# A Nanobody Against a Micrococcales Metalloprotease

The starting design was a 120-residue nanobody set against a strand-and-loop surface of a Micrococcales metalloprotease, possibly a single domain of the enzyme. All complexes were modelled, and the binding outcomes are predictions drawn from them, not measurements.

Target sequence: MKLTIIRAGGIAGIVARTELDQQALPKSAAKDFAGEVSRARLSDQPPPPPDVPRPDTQLYELNLEWTGREVTARYTDDSLPEDVRLLVAWVDSRPERVESIEL

Starting design: QVQLVESGGGLVQAGGSLRLSCAASGFTLSRYIVGWYRQAPGKQRELVAAIIHNGHAAYADFVEGRFTISRGNAKNTVYLQMNSLSVEDTAVYYCATGLIRAISLGPDYWGQGTQVTVSS

A model of the two together, with the target as the first chain:
């Protein structure tokens, strides 16, 4: 299981990418990761964000990959569910995450 | 108080080099995205380069390999080495910071800017 988080719209012109592969985690953390993903309910696809986001609106895209499956969910600051925010915060706490940026 | 101070700007002839510094006080830069931006008179501020905590860096296409962003973690400072400067690089240069984890709610911390003037 691999989660990719893409963030845009914060610092102008920067797209931030955070990746976490479950196989890079210790067994206890891998279990916790699965729990956070399950609580986030990414497959329950919330309504899409507005077509015209505000200039200062942070955009999120979460892509979850398993063997043979992929789910993509998109949010704004205004639409970010609490359990998705907790998943993002948990991933951001992990040293095993891989981070990069694009202009 | 969070504060960013740019330095190293000045007058330079075309083809010359400058090294800009962005020094932080009141917080540790090593956890932040640091971006260099520039603004020429009558133009919009544009992103030049950015660097994250792990040293991964990205550059605007117009940089064309001439600039290098780097971290001096021991000095809580980010640098922009600018080589092969041209008149088109004349602008006020700003550094700015944010957190990847908090970029949705993170305040944009901006320095006051440093002038770079390239003469032909």
């Amino acid at each position: 299981m691999k989660l990719t988080i893409i963030r845009a719209g914060g610092i102008a012109g920067i797209v931030a990418r955070t990746e976490l592969d479950q196989q890079a985690l210790p067994k206890s953390a891998a279990k916790d990761f699965a729990g956070e993903v399950s609580r986030a309910r990414l497959s329950d696809q919330p309504p899409p964000p507005p077509d015209v986001p505000r200039p200062d609106t942070q955009l999120y895209e979460l892509n979850l990959e398993w063997t043979g499956r992929e789910v993509t969910a998109r949010y704004t600051d205004d639409s970010l569910p609490e359990d998705v925010r907790l998943l993002v915060a948990w991933v951001d706490s992990r040293p095993e995450r891989v981070e990069s940026i694009e202009l | 108080q969070v504060q960013l101070v740019e330095s190293g700007g000045g007058l330079v002839q075309a083809g010359g080099s400058l090294r800009l510094s962005c020094a932080a006080s009141g917080f540790t830069l090593s956890r932040y995205i640091v971006g260099w931006y520039r603004q020429a008179p009558g133009k919009q501020r544009e992103l030049v380069a950015a660097i994250i905590h792990n040293g991964h860096a990205a550059y605007a296409d117009f940089v064309e390999g001439r600039f290098t962003i780097s971290r001096g973690n021991a000095k809580n400072t980010v640098y922009l080495q600018m080589n092969s400067l041209s008149v088109e690089d004349t602008a006020v240069y700003y550094c700015a910071t944010g957190l990847i984890r908090a970029i949705s709610l993170g305040p944009d911390y901006w320095g006051q800017g440093t002038q770079v003037t390239v003469s032909s």

Numbering is sequential along each chain and follows no antibody scheme. In the binder's CDR2, Ile52, His53, Asn54, His56 and Ala58 lay along the target stretch from Glu99 to Leu103. In CDR3, Ile100 met target Ala16 and Glu99, while Arg101, Ile103 and Ser104 met target Asp92, Arg7 and Gln58, respectively. Framework Tyr37 hydrogen-bonded to the backbone of target Ala12, and framework Leu47 rested on target Ile14 and Leu103.

## 1. Ile103→Val

Ile103, in CDR3, lay against target Arg7. Shortening it to valine was predicted to impair binding, and the starting design remained the current lead. The mutant could not be placed reliably, so a loss of packing from the missing carbon is only a guess.

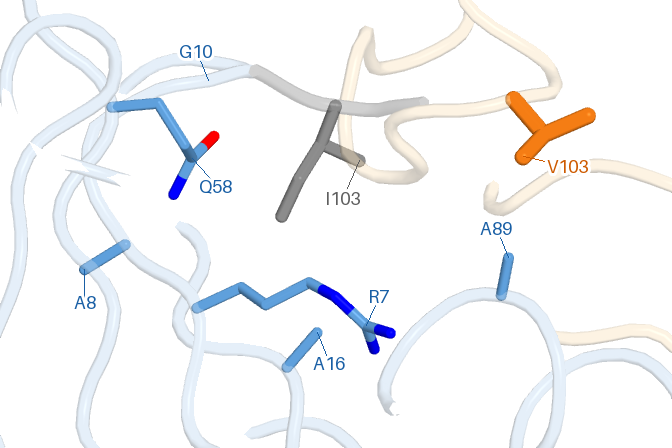
Ile103→Val overlaid on the earlier pose near target Arg7, Ala16 and Gln58, with the old side chain gray, the new one orange and target residues blue. Each close-up shows one of several predicted models, with close polar atoms joined by dashes; the text follows the consensus of the predictions, so the two can differ.

## 2. Ile33→Pro

Ile33, in CDR1, only grazed target Ile14. Proline was predicted to be strongly deleterious and was not kept. No dependable pose emerged. Proline restricts the backbone and lacks an amide hydrogen, so it may have distorted the binder itself.

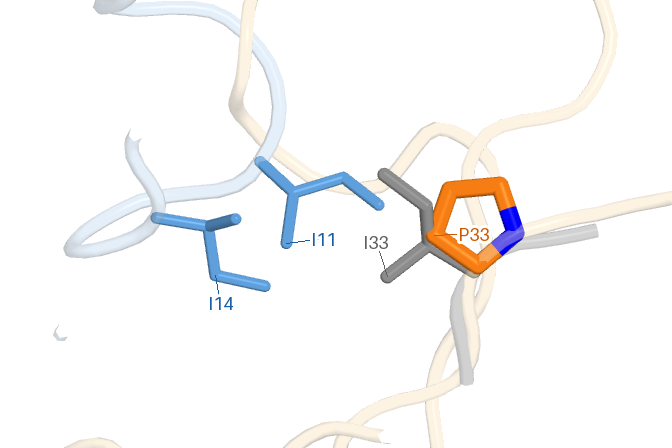
Ile33→Pro overlaid on the earlier pose, beside target Ile11 and Ile14.

## 3. Pro107→Leu

Pro107, in CDR3, had no lasting contact with the target. Leucine was predicted to improve binding, and this mutant became the current lead. Leu107 brushed target Ala12. So light a touch hardly explains the gain, and releasing proline's constraint on the loop may also have helped.

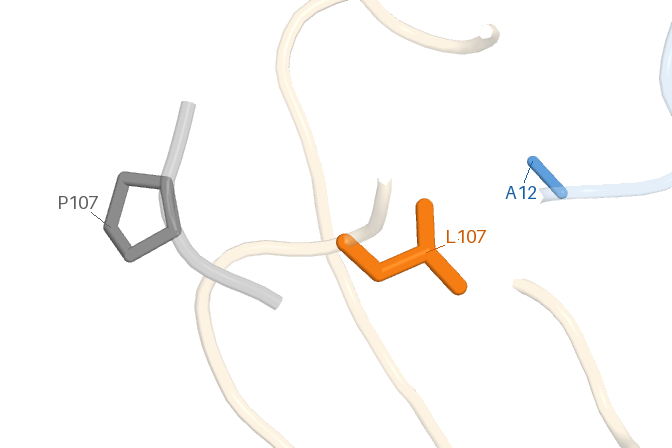
Pro107→Leu near target Ala12, with the old binder overlaid on the new pose.

## 4. Ile52→Leu, His56→Asn and Ser104→Gly

Ile52 covered target Glu99, Ser100 and Ile101. His56 lay on the last two and hydrogen-bonded to the backbone of target Ile101, while Ser104 touched target Gln58. Together the edits were predicted to be deleterious, and the current lead stood.

Leu52 kept the same partners and Gly104 made a backbone hydrogen bond to target Tyr60, but Asn56 only skimmed the target strand. Looser CDR2 contact may have been the cost, although no edit was isolated.

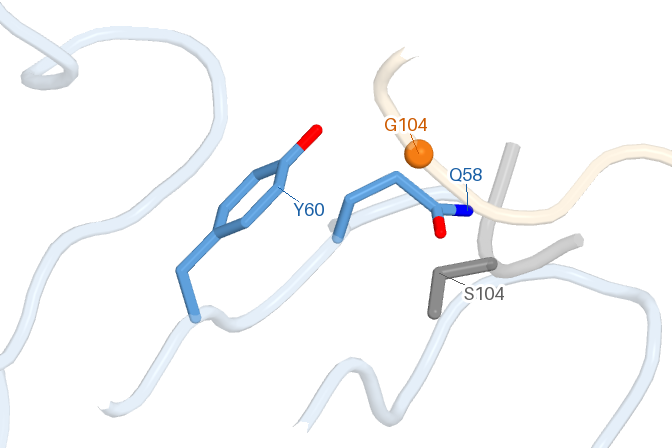
Ser104→Gly near target Gln58 and Tyr60, with the old binder overlaid on the new pose.

## 5. His53→Tyr, Ala58→Arg and Leu107→Met

His53 hydrogen-bonded to target Glu99, Ala58 sat against target Ile101, Glu102 and Leu103, and Leu107 brushed target Ala12. The combination was predicted to be neutral and was not adopted.

Tyr53 kept the hydrogen bond and added packing, Arg58 formed a salt bridge with target Glu102, and Met107 grazed target Ile14. Elsewhere, binder Leu47 and Ile100 lost target Gly13 and Ala16, respectively, so gains and losses may have cancelled.

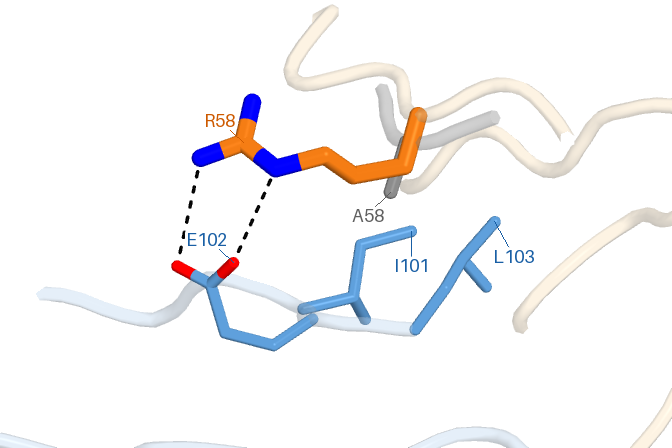
Ala58→Arg beside target Ile101, Glu102 and Leu103.

## 6. Ser104→Gly

Ser104, in CDR3, rested against target Gln58. On its own, glycine was predicted to be beneficial, and it joined Leu107 in the current lead.

The backbones of Gly104 and binder Ile103 now hydrogen-bonded to target Gln58, and that of binder Arg101 to target Arg7. Removing the side chain probably let the main chain settle closer. By comparison, the loss in mutant 4 appeared to stem from its CDR2 edits.

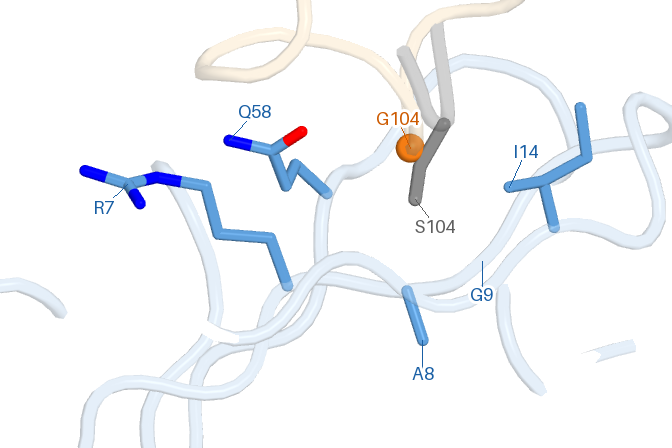
Ser104→Gly among target Arg7, Ala8, Gly9, Ile14 and Gln58.

## 7. Ile103→Tyr

Ile103 now nestled among target Arg7, Ala12 and Ile14, its backbone bonded to target Gln58. Tyrosine was predicted to impair binding and was discarded.

Tyr103 made a backbone hydrogen bond to target Tyr60, and both leaned on and hydrogen-bonded to target Arg85. The ring was perhaps too large for the isoleucine's site, and its new partners apparently did not compensate.

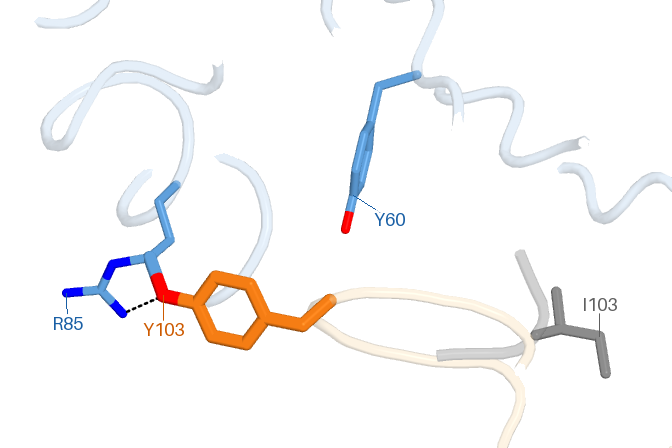
Ile103→Tyr near target Tyr60 and Arg85, with the old binder overlaid on the new pose.

## 8. Arg101→Tyr

Arg101, in CDR3, hydrogen-bonded through its backbone to target Arg7 and Gln58. The edit was predicted to be deleterious, so arginine stayed.

Tyr101 kept the first bond, lay against target Arg7, Asp92 and Glu99, and hydrogen-bonded to that glutamate. The pose shifted, however: binder Ile100 left target Glu99, and binder Ile103 traded target Ala12 and Ile14 for Tyr60 and Arg85. The ring seems to have gained its contacts at its neighbours' expense.

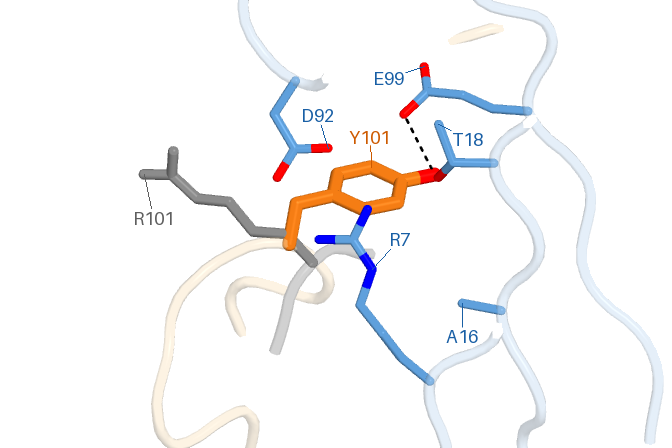
Arg101→Tyr among target Arg7, Asp92 and Glu99.

## 9. Thr28→Ser, Ile52→Leu and His53→Tyr

Thr28, in CDR1, made no persistent contact, Ile52 covered target Glu99 to Ile101, and His53 by now only just reached target Glu99. This mutant was predicted to improve binding, and all three edits entered the current lead.

Ser28 remained uninvolved and Leu52 kept the same partners. Tyr53 pressed against target Glu99 and hydrogen-bonded to it, while binder Arg101 lost its backbone bond to target Arg7. Tyrosine, with a broad ring and a hydroxyl suited to a carboxylate, is a plausible contributor, but it had also appeared in neutral mutant 5 and cannot be credited alone.

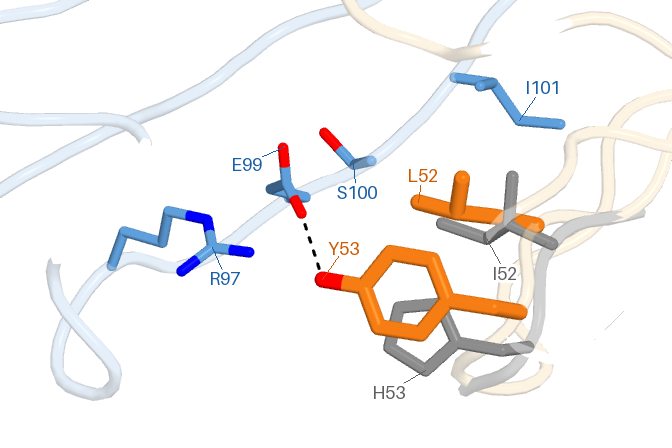
Ile52→Leu and His53→Tyr beside target Arg97, Glu99, Ser100 and Ile101.

## 10. His56→Asn, Ile100→Leu and Arg101→Asn

His56 lay on target Ser100 and Ile101, and Ile100 on target Ala16 and Glu99. Arg101 touched target Arg7 and Asp92, with a backbone bond to target Gln58. The set was predicted to impair binding and was dropped.

Asn56 exchanged packing on target Ile101 for a hydrogen bond to its backbone, Leu100 kept only target Ala16, and Asn101 scarcely reached the arginine's packing partners. Binder Ile103 and Leu105 also lost contacts. Thinner packing across both loops was the likely cause.

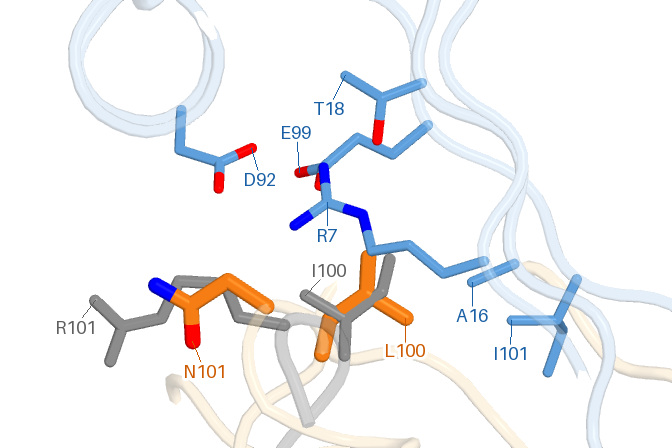
Arg101→Asn and Ile100→Leu near target Arg7, Ala16, Asp92 and Glu99.

## 11. His56→Asn, Ile100→Leu and Ile103→Tyr

His56 and Ile100 began with those same contacts, and Ile103 sat among target Arg7, Ala12 and Ile14. The edits were predicted to impair binding severely, leaving the current lead unchanged.

Asn56 bonded to the backbone of target Glu99, Leu100 met target Arg7 and Ala16, and Tyr103 made only a backbone bond to target Tyr60. Binder Ile33 lost target Ile14 and Ile101. New hydrogen bonds formed elsewhere but apparently could not replace the lost packing.

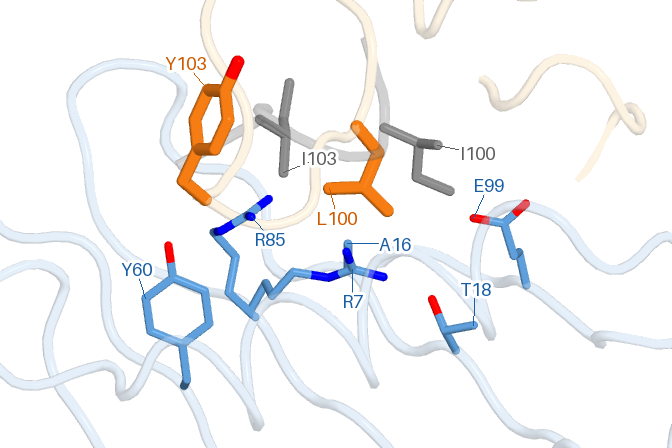
Ile103→Tyr and Ile100→Leu near target Arg7, Ala16 and Tyr60, with the old binder overlaid on the new pose.

## 12. Tyr53→Ser, Ile100→Arg and Gly104→Tyr

Tyr53 engaged target Glu99, Ile100 touched target Ala16 and Glu99, and the Gly104 backbone bonded to target Gln58 and the main chain of target Gly10. This mutant was predicted to be strongly deleterious and was set aside.

Its placement was too uncertain to yield contacts. Losing the ring at 53, putting a charge beside target Ala16 or crowding the close approach at 104 could each have contributed.

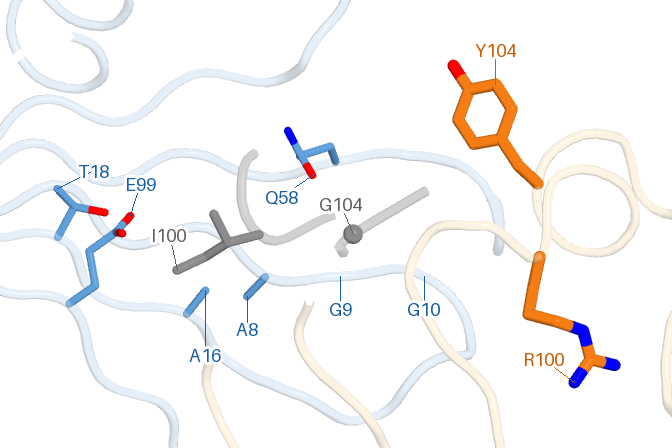
Gly104→Tyr and Ile100→Arg overlaid on the earlier pose, near target Gly10, Ala16, Gln58 and Glu99.

## 13. Ile103→Tyr

In the current lead, which had acquired Ser28, Leu52 and Tyr53 since mutant 7, Ile103 still contacted target Arg7, Ala12, Ile14 and Gln58. Tyrosine was again predicted to be deleterious and was not kept.

Tyr103 made only a backbone bond to target Tyr60, and neighbouring CDR3 contacts rearranged, suggesting uncompensated loss of the isoleucine's packing. The penalty was smaller than in mutant 11, so the other edits there had jointly added to it.

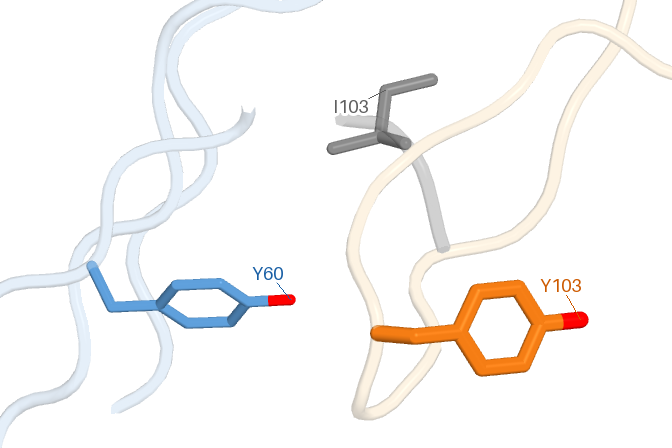
Ile103→Tyr near target Tyr60, with the old binder overlaid on the new pose.

## 14. Ile100→Leu, Arg101→Asn and Ile103→Tyr

Ile100 touched target Ala16 and Glu99, Arg101 touched target Arg7 and Asp92, and Ile103 touched target Arg7, Ala12 and Ile14. Replacing all three was predicted to be neutral, and the current lead was retained.

Leu100 met target Arg7 and Ala16, the Asn101 backbone bonded to target Arg7, and Tyr103 engaged target Tyr60 and Arg85. Binder Ala102 gained contacts with target Tyr60, Arg85 and Val88. This alternative seating of CDR3 may have offset the losses, making the cost of Tyr103 dependent on its neighbours.

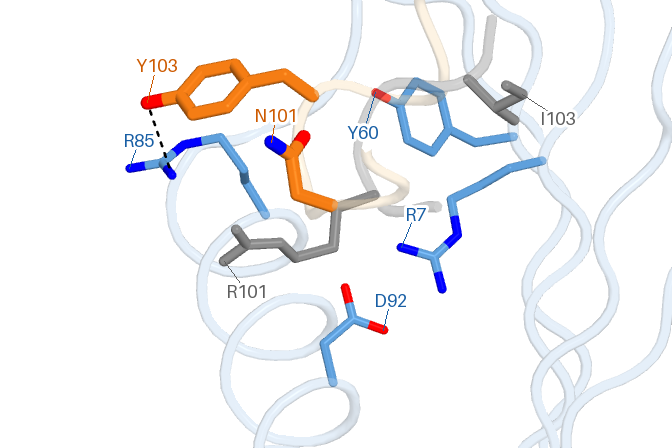
Ile103→Tyr and Arg101→Asn near target Arg7, Tyr60, Arg85 and Asp92, with the old binder overlaid on the new pose.

## 15. Ala50→Glu, Gly104→Leu and Leu107→Phe

Ala50, in CDR2, abutted target Ile14, Gly104 bonded to target Gly10 and Gln58, and Leu107 rested on target Ala12. The larger side chains were predicted to impair binding greatly, and none was adopted.

Without a trustworthy pose, the cause stayed open. A carboxylate beside a nonpolar isoleucine is usually unfavorable, and bulk at 104 or 107 could have obstructed the loop.

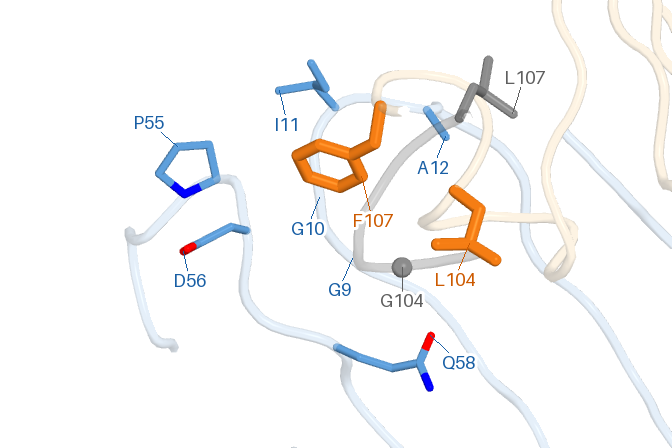
Gly104→Leu and Leu107→Phe overlaid on the earlier pose, near target Gly10, Ala12 and Gln58.

## 16. Arg101→Asn

Arg101 lay against target Arg7 and Asp92, its backbone bonded to target Gln58. Asparagine was predicted to be neutral, and the current lead stood.

Asn101 lost target Asp92 but still touched target Arg7, and its backbone bonded to both that residue and target Gln58. Binder Ile103 lost its contact with target Arg7. The positive charge at binder position 101 therefore seemed dispensable.

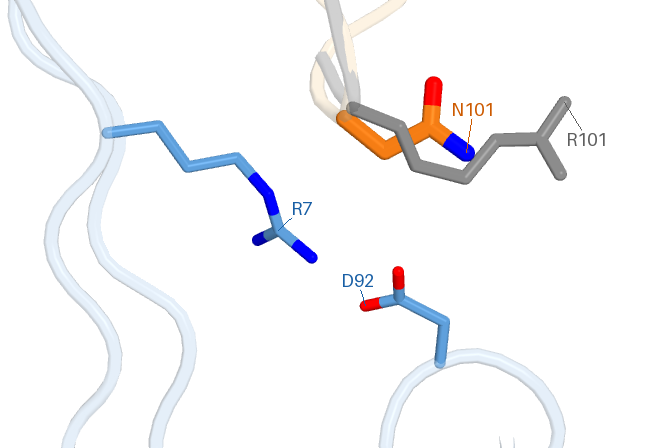
Arg101→Asn beside target Arg7 and Asp92.

## The final design and what the target favors

The best design was mutant 9, carrying Thr28→Ser, Ile52→Leu, His53→Tyr, Ser104→Gly and Pro107→Leu. It was predicted to bind far better than the start, and its interface was modelled with moderate confidence.

Final design: QVQLVESGGGLVQAGGSLRLSCAASGFSLSRYIVGWYRQAPGKQRELVAAILYNGHAAYADFVEGRFTISRGNAKNTVYLQMNSLSVEDTAVYYCATGLIRAIGLGLDYWGQGTQVTVSS

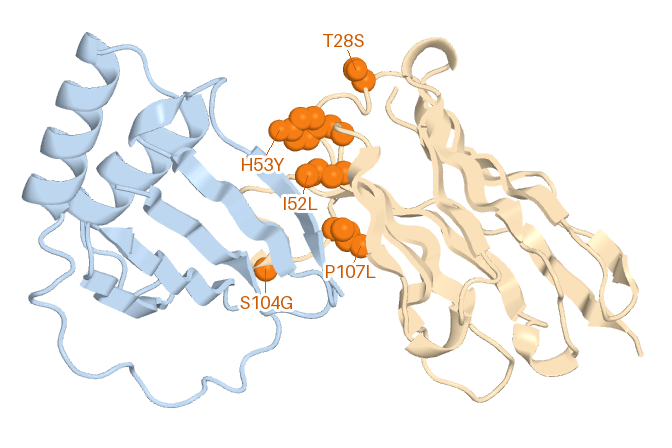
The final complex, with the target pale blue, the binder pale orange and side chains that differ from the start as orange spheres.

Along target Glu99 to Leu103, the predictions favor a closely packed CDR2, with an aliphatic residue at 52, a hydrogen-bonding ring at 53 and histidine at 56, although these positions were only edited in combinations. Nonpolar binder Ile33, Leu47 and Ala50, together with a hydrogen bond from Tyr37, hold the target loop from Ala12 to Ile14.

In CDR3, they favor a backbone close enough to hydrogen-bond with target Gly10 and Gln58, flanked by aliphatic side chains. Glycine at 104 and leucine at 107 were each predicted to help alone. Isoleucine suits 100 and 103, while 101 accepts arginine or asparagine.

They disfavor proline at 33, tyrosine at 101, and valine or tyrosine as a lone edit at 103. Asparagine at 56, bulk at 104 and charge at 50 or 100 are also suspect, on the weaker evidence of combined edits. Added polar contacts were generally not predicted to pay when they came at the expense of existing packing.